# Antibody Fv replacements at an interface with CyaY

The target was the iron-sulfur cluster assembly protein CyaY, a bacterial relative of frataxin, from a Betaproteobacteria bacterium. The site spanned the N-terminal helix, several strands and their connecting loops. All structures and binding outcomes described here were computed, and none was measured in an assay.

Target sequence: MTETEFLDRAATVWDAIERKVDAWSRNDDTEVESGRHGPVLELEFPSGRKLVLNLQTPMQQIWLASPRGAFHFGWREGAWIDTRSGLDFWKVFLEQASLEAGQRLADTD

Starting antibody Fv: VH: EVQLVESGGDLVKPGGSLKLSCAASGFTFSDYHMSWVRQTPDKRLEWVATIFDEEGYIYYPDTVKGRFTISRDNAKNTLYLQMSSLKSEDTAMYYCTRDHWGSPDWLNGKSYWGQGTSVTVSS VL: NIMMTQSPSSLAVSAGEKVTMNCKSSQSLSYGYFGGNFLAWYQQKPGQSPKLLIYWVSRRASGVPDRFTGSGSGTDFTLTISSVQTEDLAVYYCHQYDNNGRWTFGGGTKLEIK

Predicted complex (target, then binder):
């Protein structure tokens, strides 16, 4: 995968996360704030706790940091896959976001 | 408590070699990218080397590429900088730092630097 | 490679005064489509190692008083101290990294208290 292809795929992930955050505000009454800081996408939940997404461009990975741990996702067979557990990015992300929100968040948008 | 302690700085002649060490404690060393940053006598800060938590991801600026080698021993929680072909412009205080770019440090708004070890390259 | 230029190189003020110092990058620090800026400020007091003061342009590091404010975007960034204290005597460095993990520092601004 080229660096341009990596960045394009990562941009799709960032955009999808922001759409989900907006949908959670509308449909789940959960006010999550998102913010971009260069290679970082920060989500802040009402509790003040956070999830942080980080581009690891040289490794062509997306990293997710939560209060419970860190996850490293590489592009494999058409999906973002955690290099250790083999779990899909969206499954891990929604689980971590739901834990921070204290409720199950919908996989919308 | 996170601690980083550098050692191995010394007075050396131009063309000489020196190996610096950084002992790390208070965190899971193998989960972090680690970097060396030096401060020259005129107080400028210069990045020297980065080693990622994964094998094969090592980066240098052109000023030291080919002369310096960063390495790590995760079993000993120790970061190293092997310096060779030393020049007078390598005279600096060398800091070991936990690389915030590749870590969850942004969750807690902190950075971690050692106290430094002094290298002087002089005839 | 991105160059970082700080100004002024030094300044002296009385305690209680407002201080503004600037950092300019040779290229935009916006990450294109991703937006945002990654820029940090470090404080180095005499005889100490550098300490993180501000990250992500404007976010204060843990334990940093609210008199320290970061701002800016693109190529132009500012650190402001609203009412300088005697313990603020230090050199202040701006810092960024690029998409390839390279670190770049400004030359520093030395703050002295009259």
């Amino acid at each position: 995968m080229t660096e341009t292809e990596f960045l394009d795929r990562a941009a799709t992930v960032w955009d999808a996360i922001e759409r989900k955050v907006d949908a959670w505000s509308r449909n789940d009454d959960t006010e999550v704030e998102s913010g971009r800081h260069g290679p970082v996408l920060e989500l802040e939940f009402p509790s003040g706790r956070k999830l942080v997404l980080n581009l690891q461009t040289p490794m062509q990975q997306i990293w997710l940091a939560s209060p419970r741990g860190a996850f490293h996702f590489g592009w494999r067979e058409g999906a973002w896959i955690d290099t250790r557990s083999g779990l899909d990015f969206w499954k891990v992300f929604l689980e971590q976001a739901s834990l921070e929100a204290g409720q199950r968040l919908a996989d919308t948008d | 408590e996170v601690q980083l302690v550098e050692s191995g700085g010394d007075l050396v002649k131009p063309g000489g070699s020196l190996k610096l060490s950084c002992a790390a404690s208070g965190f899971t060393f193998s989960d972090y990218h680690m970097s060396w940053v030096r401060q020259t006598p005129d107080k400028r800060l210069e990045w020297v080397a980065t080693i990622f938590d994964e094998e094969g991801y090592i980066y240098y600026p052109d000023t030291v590429k080919g002369r310096f080698t960063i390495s790590r021993d995760n079993a000993k929680n120790t970061l190293y900088l092997q310096m060779s072909s030393l020049k007078s412009e390598d005279t600096a205080m060398y800091y070991c730092t936990r690389d915030h770019w590749g870590s969850p440090d942004w969750l807690n708004g902190k950075s971690y630097w050692g106290q430094g070890t002094s290298v002087t390259v002089s005839s | 490679n991105i160059m970082m230029t700080q100004s002024p190189s030094s300044l002296a003020v009385s305690a209680g005064e407002k201080v503004t110092m600037n950092c300019k990058s040779s290229q935009s620090l916006s990450y294109g489509y991703f937006g945002g800026n990654f820029l940090a400020w470090y404080q180095q007091k005499p005889g100490q190692s550098p300490k993180l003061l501000i990250y992500w342009v404007s976010r204060r590091a843990s334990g940093v008083p609210d008199r320290f404010t970061g701002s800016g975007s693109g190529t132009d960034f500012t650190l402001t101290i609203s009412s300088v204290q005697t313990e603020d005597l230090a050199v202040y460095y701006c810092h960024q990294y690029d998409n390839n993990g390279r670190w770049t520092f400004g030359g520093g601004t030395k703050l002295e208290i009259k």

Residues were numbered sequentially along each chain. Each mutant was built from, and compared with, the best design at that point, called the parent sequence.

## CDR-L1 and the heavy-chain loops

The first mutant combined light-chain Tyr33Ser and Phe34Met. Tyr33 had packed against target Ala11 and Asp15 and hydrogen-bonded to Asp15 and, through its backbone, Arg36. Phe34 had rested on target Leu7, Ala10, Ala11, Trp14 and Leu55. As far as binding the target went, the pair was predicted to be detrimental, and was dropped. Met34 kept the hydrophobic partners, but Ser33 only grazed target Gly38 and Pro39. Serine was probably too short to reach the helix, although neither replacement was tested alone.

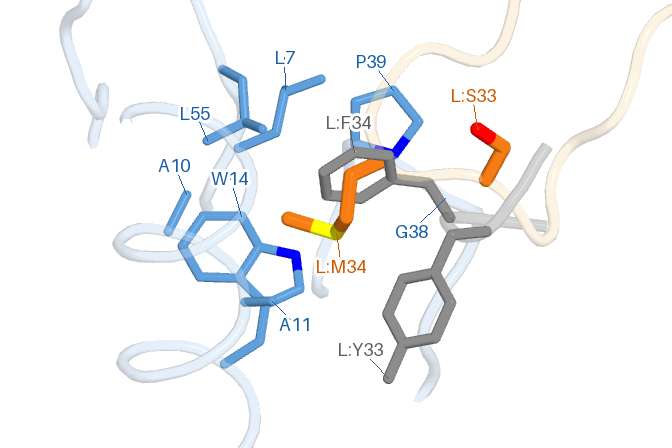
Light-chain Tyr33Ser and Phe34Met near target Leu7, Ala11, Trp14 and Pro39, with the old binder overlaid on the new pose, old side chains in gray, new ones in orange and target residues in blue. In every panel, a dashed line is a polar contact in that particular model; the text counts only contacts that most of the models share.

Heavy-chain Phe52Tyr added a hydroxyl to a ring that lay against target Pro58 and Met59. Predicted affinity turned out lower, and phenylalanine was retained. Tyr52 held only Met59, and neighboring heavy-chain Glu54 and Tyr57 also lost packing. The polar group may have fitted poorly against this nonpolar surface.

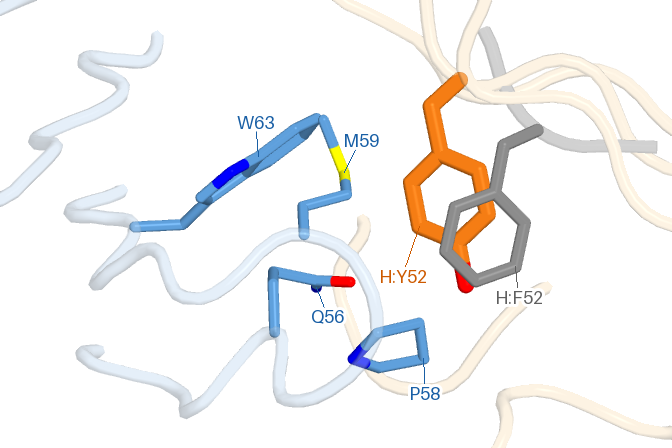
Heavy-chain Phe52Tyr beside target Gln56, Pro58, Met59 and Trp63.

Heavy-chain Pro104Phe was paired with light-chain Gly35Pro. The proline had grazed target Ala65, and the glycine target Arg36 and Gly38. The modelled interface was plausibly less stable, and both replacements were discarded. Phe104 spread over target Val52, Asn54, Trp63, Leu64 and Ala65, but light-chain Tyr33 lost its hydrogen bond to target Asp15. Changing both a proline and a glycine may have disturbed the loops enough to outweigh the added packing.

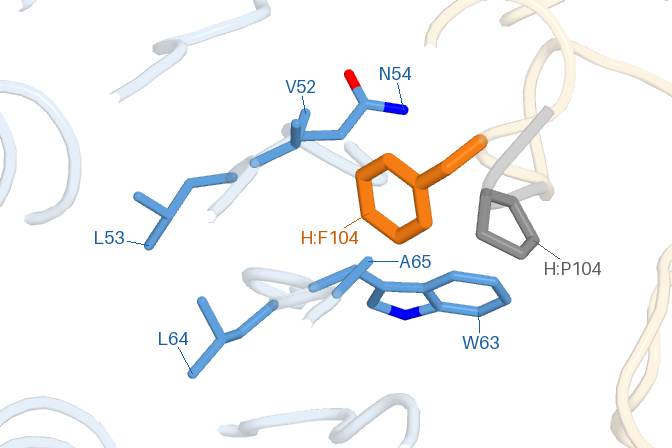
Heavy-chain Pro104Phe with target Val52, Asn54, Trp63 and Ala65.

Light-chain Asn37Thr altered a residue in faint contact with target His37 and Gly38. In silico, it lowered affinity and was not kept. Thr37 still brushed Gly38, and so small a contact change did not explain the result.

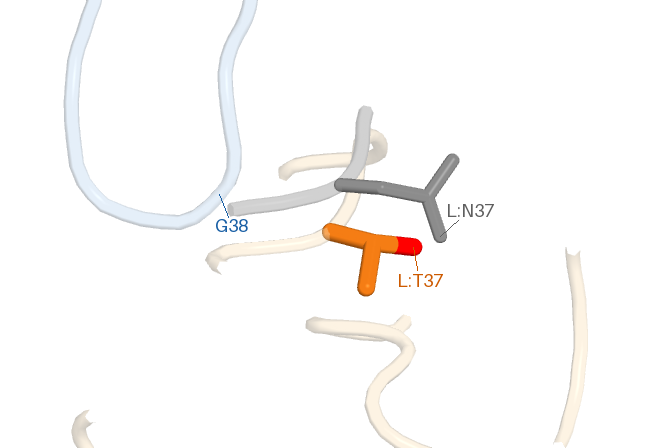
Light-chain Asn37Thr next to target Gly38.

Heavy-chain Tyr57Leu and Gly102Leu came together. Tyr57 had covered target Pro58 and Met59, while Gly102 had only skimmed target Asn54, Gln56 and Trp63. The pair was computed to be detrimental to binding, so the parent sequence stood. Leu57 preserved both contacts, and Leu102 gained packing and a backbone hydrogen bond with Gln56. However, heavy-chain Trp101 lost its bond to target Asn54 and heavy-chain Leu107 left target Lys50, suggesting that CDR-H3 had shifted.

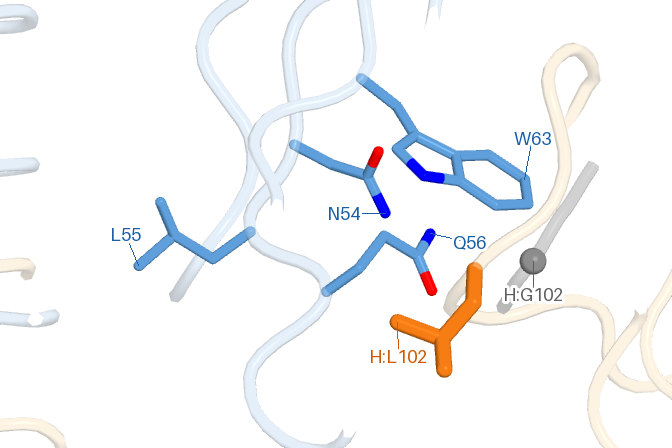
Heavy-chain Gly102Leu among target Asn54, Leu55, Gln56 and Trp63.

## CDR-L3 and the target's strands

Light-chain Asn100Tyr enlarged a residue that had hardly reached target Glu3 and Pro58. Predicted affinity turned out higher, and this mutant became the parent sequence. Tyr100 hydrogen-bonded to Glu3 and packed against Pro58. Tyrosine probably suited the gap by offering a hydroxyl to the acid and a flat ring to the proline.

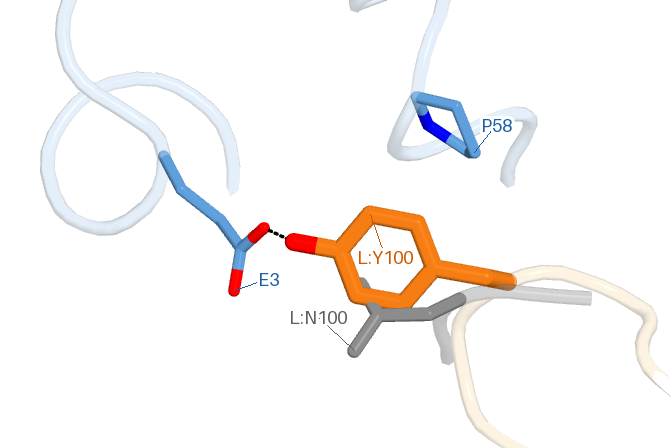
Light-chain Asn100Tyr with target Glu3 and Pro58.

Heavy-chain Leu107Tyr was combined with light-chain Arg59His. Leu107 had contacted target Lys50, Val52, Ser66 and Pro67, and Arg59 had formed a salt bridge with target Glu42 despite the like charge of nearby Lys50. The modelled interface was plausibly far less stable, and the pair was rejected. Tyr107 kept only Lys50 and Val52, while His59 merely brushed target His37. Both the lost salt bridge and the reduced packing could have contributed.

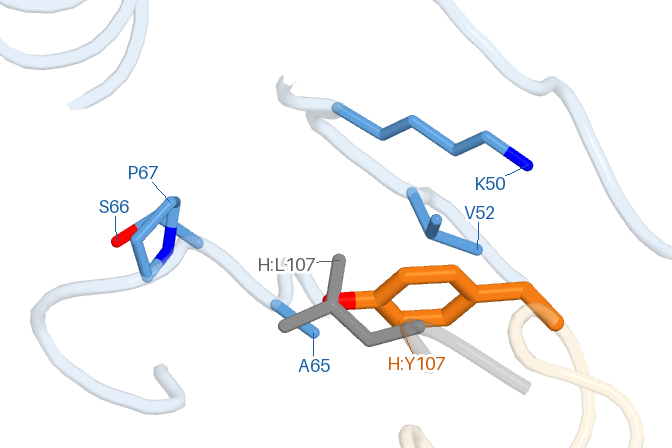
Heavy-chain Leu107Tyr with target Lys50, Val52, Ser66 and Pro67.

The next mutant carried light-chain Gly35Ile and Trp56Thr. Gly35 had shared a backbone hydrogen bond with target Gly38, and Trp56 had lain across target His37, Val40 and Glu42. In silico, the pair sharply lowered affinity and was set aside. Ile35 packed against target Glu3, Leu7 and Thr57 but lacked the backbone bond, and Thr56 made no lasting contact. Removing the broad indole and constraining a glycine position were both likely costs.

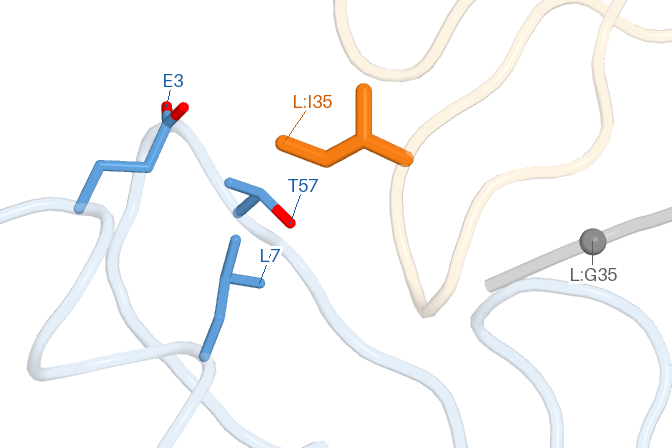
Light-chain Gly35Ile near target Glu3, Leu7 and Thr57, with the old binder overlaid on the new pose.

## CDR-H2 and partner loops

Heavy-chain Tyr57Trp, at a position touching target Pro58 and Met59, accompanied light-chain Tyr33Asp, at the position bonded to target Asp15 and Arg36. For predicted binding, the pair was strongly detrimental and was not carried forward. The complex could not be modelled reliably, leaving the new contacts unknown. Repulsion between the new aspartate and Asp15 was one possible cause, and the bulk of tryptophan another.

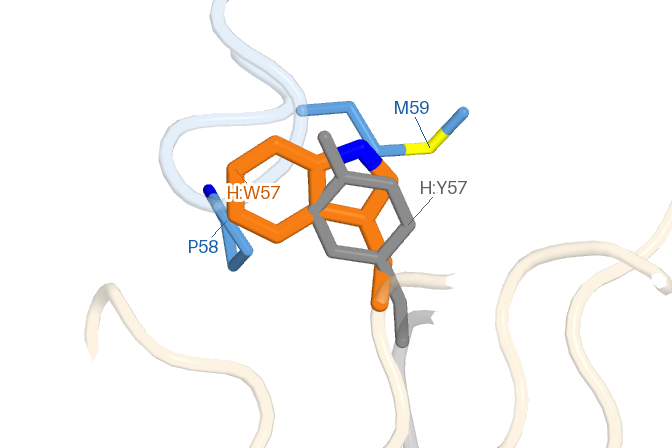
Heavy-chain Tyr57Trp with target Pro58 and Met59.

Heavy-chain Asp53Ile and Trp101Asn were introduced together. Asp53 had leaned on target Trp63, and in this parent sequence the Trp101 backbone bonded to target Gln56. Computed affinity turned out higher, and both replacements entered the parent sequence. Ile53 packed against target Met59 as well as Trp63, whereas Asn101 showed no persistent contact in this model. Exchanging a charge for a hydrophobic group on this patch plausibly helped, but the two effects were not separated.

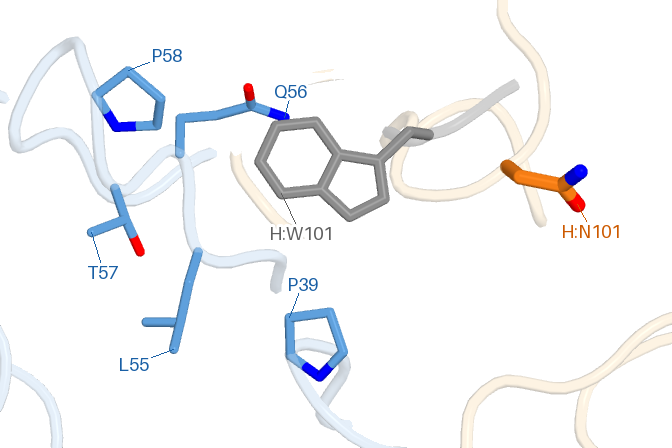
Heavy-chain Trp101Asn near target Pro39, Leu55, Gln56, Thr57 and Pro58.

Heavy-chain Phe52Val removed the ring contacting target Pro58 and Met59. The modelled interface was plausibly much less stable, so phenylalanine stayed. Val52 reached only Met59, and heavy-chain Glu54 lost that residue, with new packing elsewhere failing to compensate. Like tyrosine, valine gave up Pro58, suggesting that the position needed both the size and the nonpolar edge of phenylalanine.

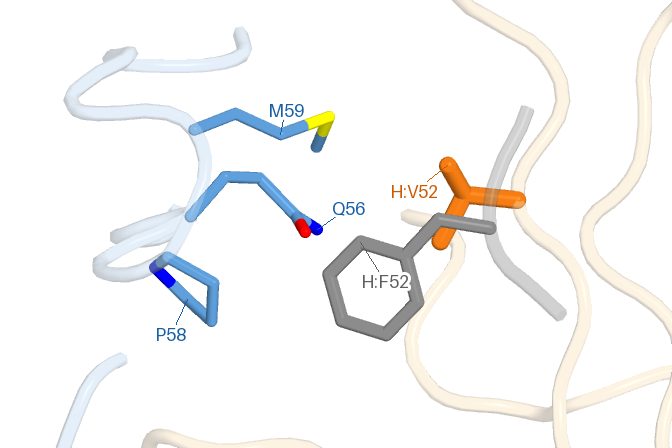
Heavy-chain Phe52Val beside target Gln56, Pro58 and Met59.

Heavy-chain Tyr59Arg, at a residue grazing target Pro58, was paired with light-chain Arg59Asp, at the salt bridge to target Glu42. In silico, the pair lowered affinity and was discarded. The heavy-chain arginine hydrogen-bonded to the Pro58 backbone, but the light-chain aspartate only brushed target His37, and light-chain Tyr33 lost its bond to target Arg36. As with histidine earlier, losing the salt bridge was a likely contributor.

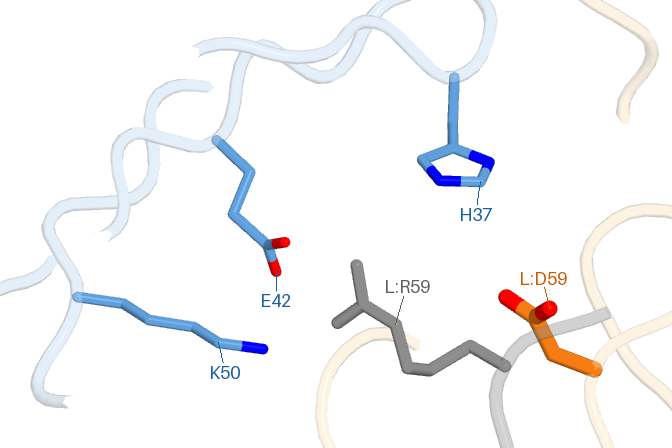
Light-chain Arg59Asp with target His37, Glu42 and Lys50.

Heavy-chain Tyr57Leu, at the residue covering target Pro58 and Met59, was then made alone. As far as predicted binding went, it was about neutral, and the parent sequence was kept. Leu57 maintained both contacts, so nonpolar packing seemed sufficient here. This pointed to heavy-chain Gly102Leu as the cost in the earlier pair, although the parent sequence had since changed.

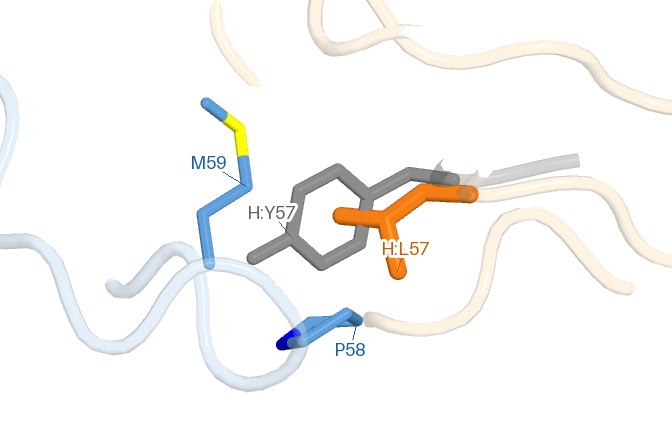
Heavy-chain Tyr57Leu against target Pro58 and Met59.

Heavy-chain Glu54Phe replaced an acid that packed against target Met59. Predicted affinity turned out lower, and glutamate was retained. Phe54 touched the same methionine without adding partners, while heavy-chain Leu107 lost target Ala65. These contacts offered no clear explanation.

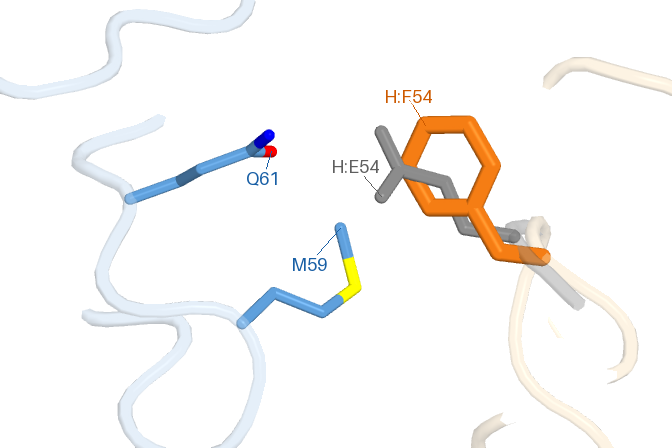
Heavy-chain Glu54Phe near target Met59 and Gln61.

## CDR-L1 and the heavy-chain loops beside Gln56 and Trp63

Heavy-chain Ile53Glu was combined with light-chain Tyr33Arg. Ile53 had contacted target Met59 and Trp63, and Tyr33 target Ala11, Asp15 and Arg36. The modelled interface was plausibly less stable, and neither replacement was kept. Glu53, like the original aspartate, touched only Trp63. Arg33 retained Ala11 and formed a salt bridge with target Asp8, which apparently did not offset the lost hydrogen bonds and packing.

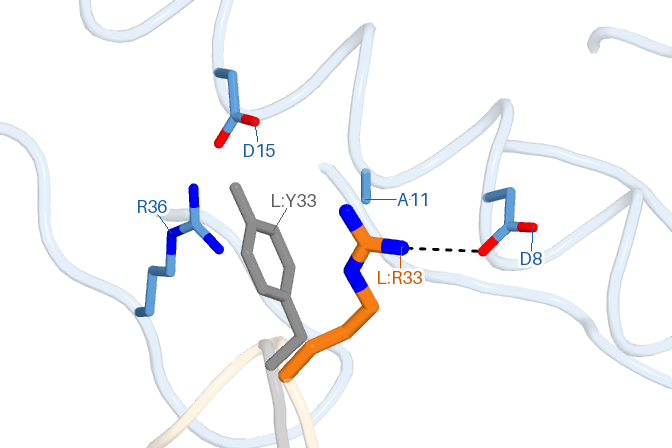
Light-chain Tyr33Arg with target Asp8, Ala11, Asp15 and Arg36.

Heavy-chain His100Pro accompanied light-chain Phe38Leu. His100 had made no consistent target contact, and Phe38 had only skimmed target His37. In silico, the pair raised affinity and was adopted into the parent sequence. Leu38 packed against target Pro39, while Pro100 remained out of contact, and light-chain Trp56 and heavy-chain Leu107 each lost a partner. Leucine may have fitted the target loop better, or proline may have stiffened CDR-H3.

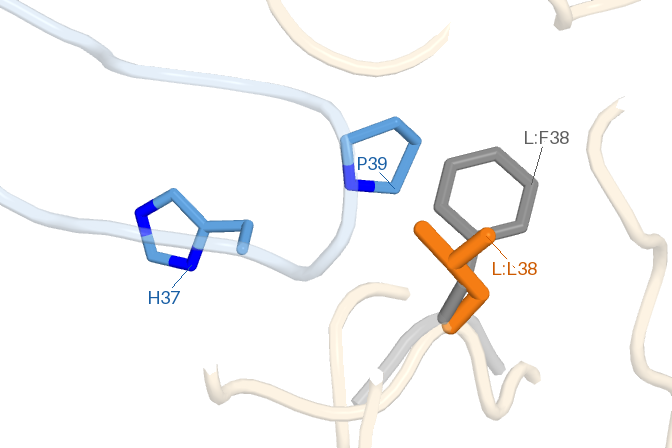
Light-chain Phe38Leu beside target His37 and Pro39.

Heavy-chain Asn101Tyr was paired with light-chain Tyr33Leu. Asn101 now hydrogen-bonded to target Gln56, and Tyr33 still engaged target Ala11, Asp15 and Arg36. The pair was predicted to be detrimental to binding and was dropped. Tyr101 packed against Gln56 and bonded to the backbone of target Leu55, but Leu33 kept only the backbone bond to Arg36. Losing Asp15, for which leucine had no hydrogen-bond donor in its side chain, was a plausible cause.

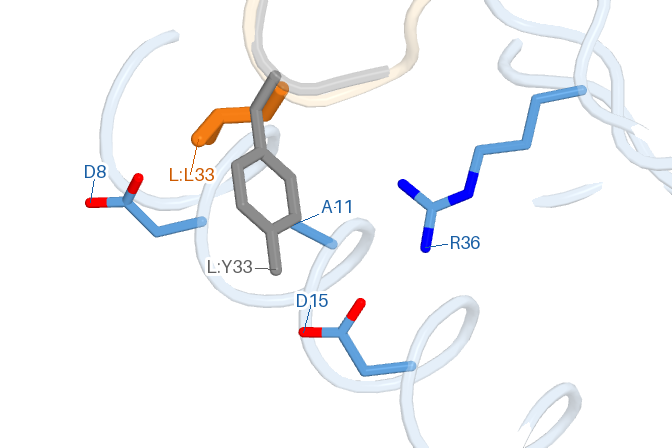
Light-chain Tyr33Leu with target Asp8, Ala11, Asp15 and Arg36.

## The interface as a whole

The best design carried heavy-chain Asp53Ile, His100Pro and Trp101Asn with light-chain Phe38Leu and Asn100Tyr. Its predicted binding was far better than that of the starting Fv, and its interface was modelled with confidence.

Final sequence: VH: EVQLVESGGDLVKPGGSLKLSCAASGFTFSDYHMSWVRQTPDKRLEWVATIFIEEGYIYYPDTVKGRFTISRDNAKNTLYLQMSSLKSEDTAMYYCTRDPNGSPDWLNGKSYWGQGTSVTVSS VL: NIMMTQSPSSLAVSAGEKVTMNCKSSQSLSYGYFGGNLLAWYQQKPGQSPKLLIYWVSRRASGVPDRFTGSGSGTDFTLTISSVQTEDLAVYYCHQYDNYGRWTFGGGTKLEIK

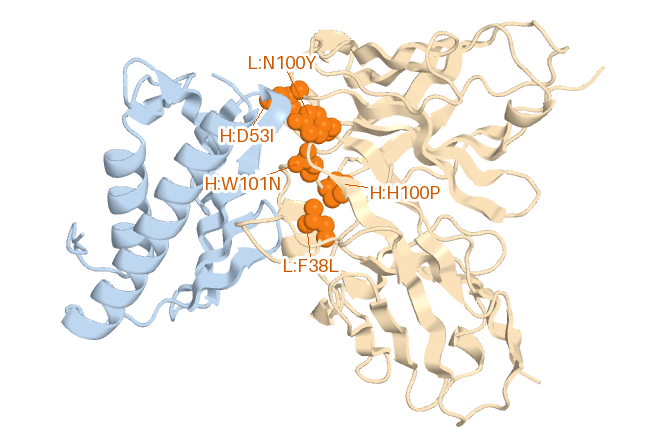
The final complex, with the target in pale blue, the binder in pale orange and side chains that differ from the start as orange spheres.

Around target Pro58, Met59 and Trp63, the predictions favored fitted nonpolar side chains: phenylalanine at heavy-chain 52, tyrosine or leucine at 57 and, on paired evidence, isoleucine at 53. Tyrosine at light-chain 100 linked this patch to target Glu3. Heavy-chain Asn101 bonded to target Gln56, as did heavy-chain His33, which was never varied, nor was the salt bridge from heavy-chain Asp31 to target Arg84.

Along the helix and the Gly38 loop, the favored design used light-chain Tyr33 to bond to target Asp15, Phe34 to fill the hydrophobic patch, Gly35 to pair backbones and Leu38 to meet target Pro39. On the strands, it placed light-chain Trp56 over target His37 and Val40, light-chain Arg59 opposite target Glu42, and heavy-chain Leu107 over target Lys50 and Val52. These preferences came from paired replacements and were less certain.

The predictions disfavored tyrosine or valine at heavy-chain 52, phenylalanine at heavy-chain 54 and threonine at light-chain 37. Mutants that gave up light-chain Tyr33, Trp56 or Arg59, or filled the glycines at light-chain 35 and heavy-chain 102, also fared worse, even when they gained new contacts.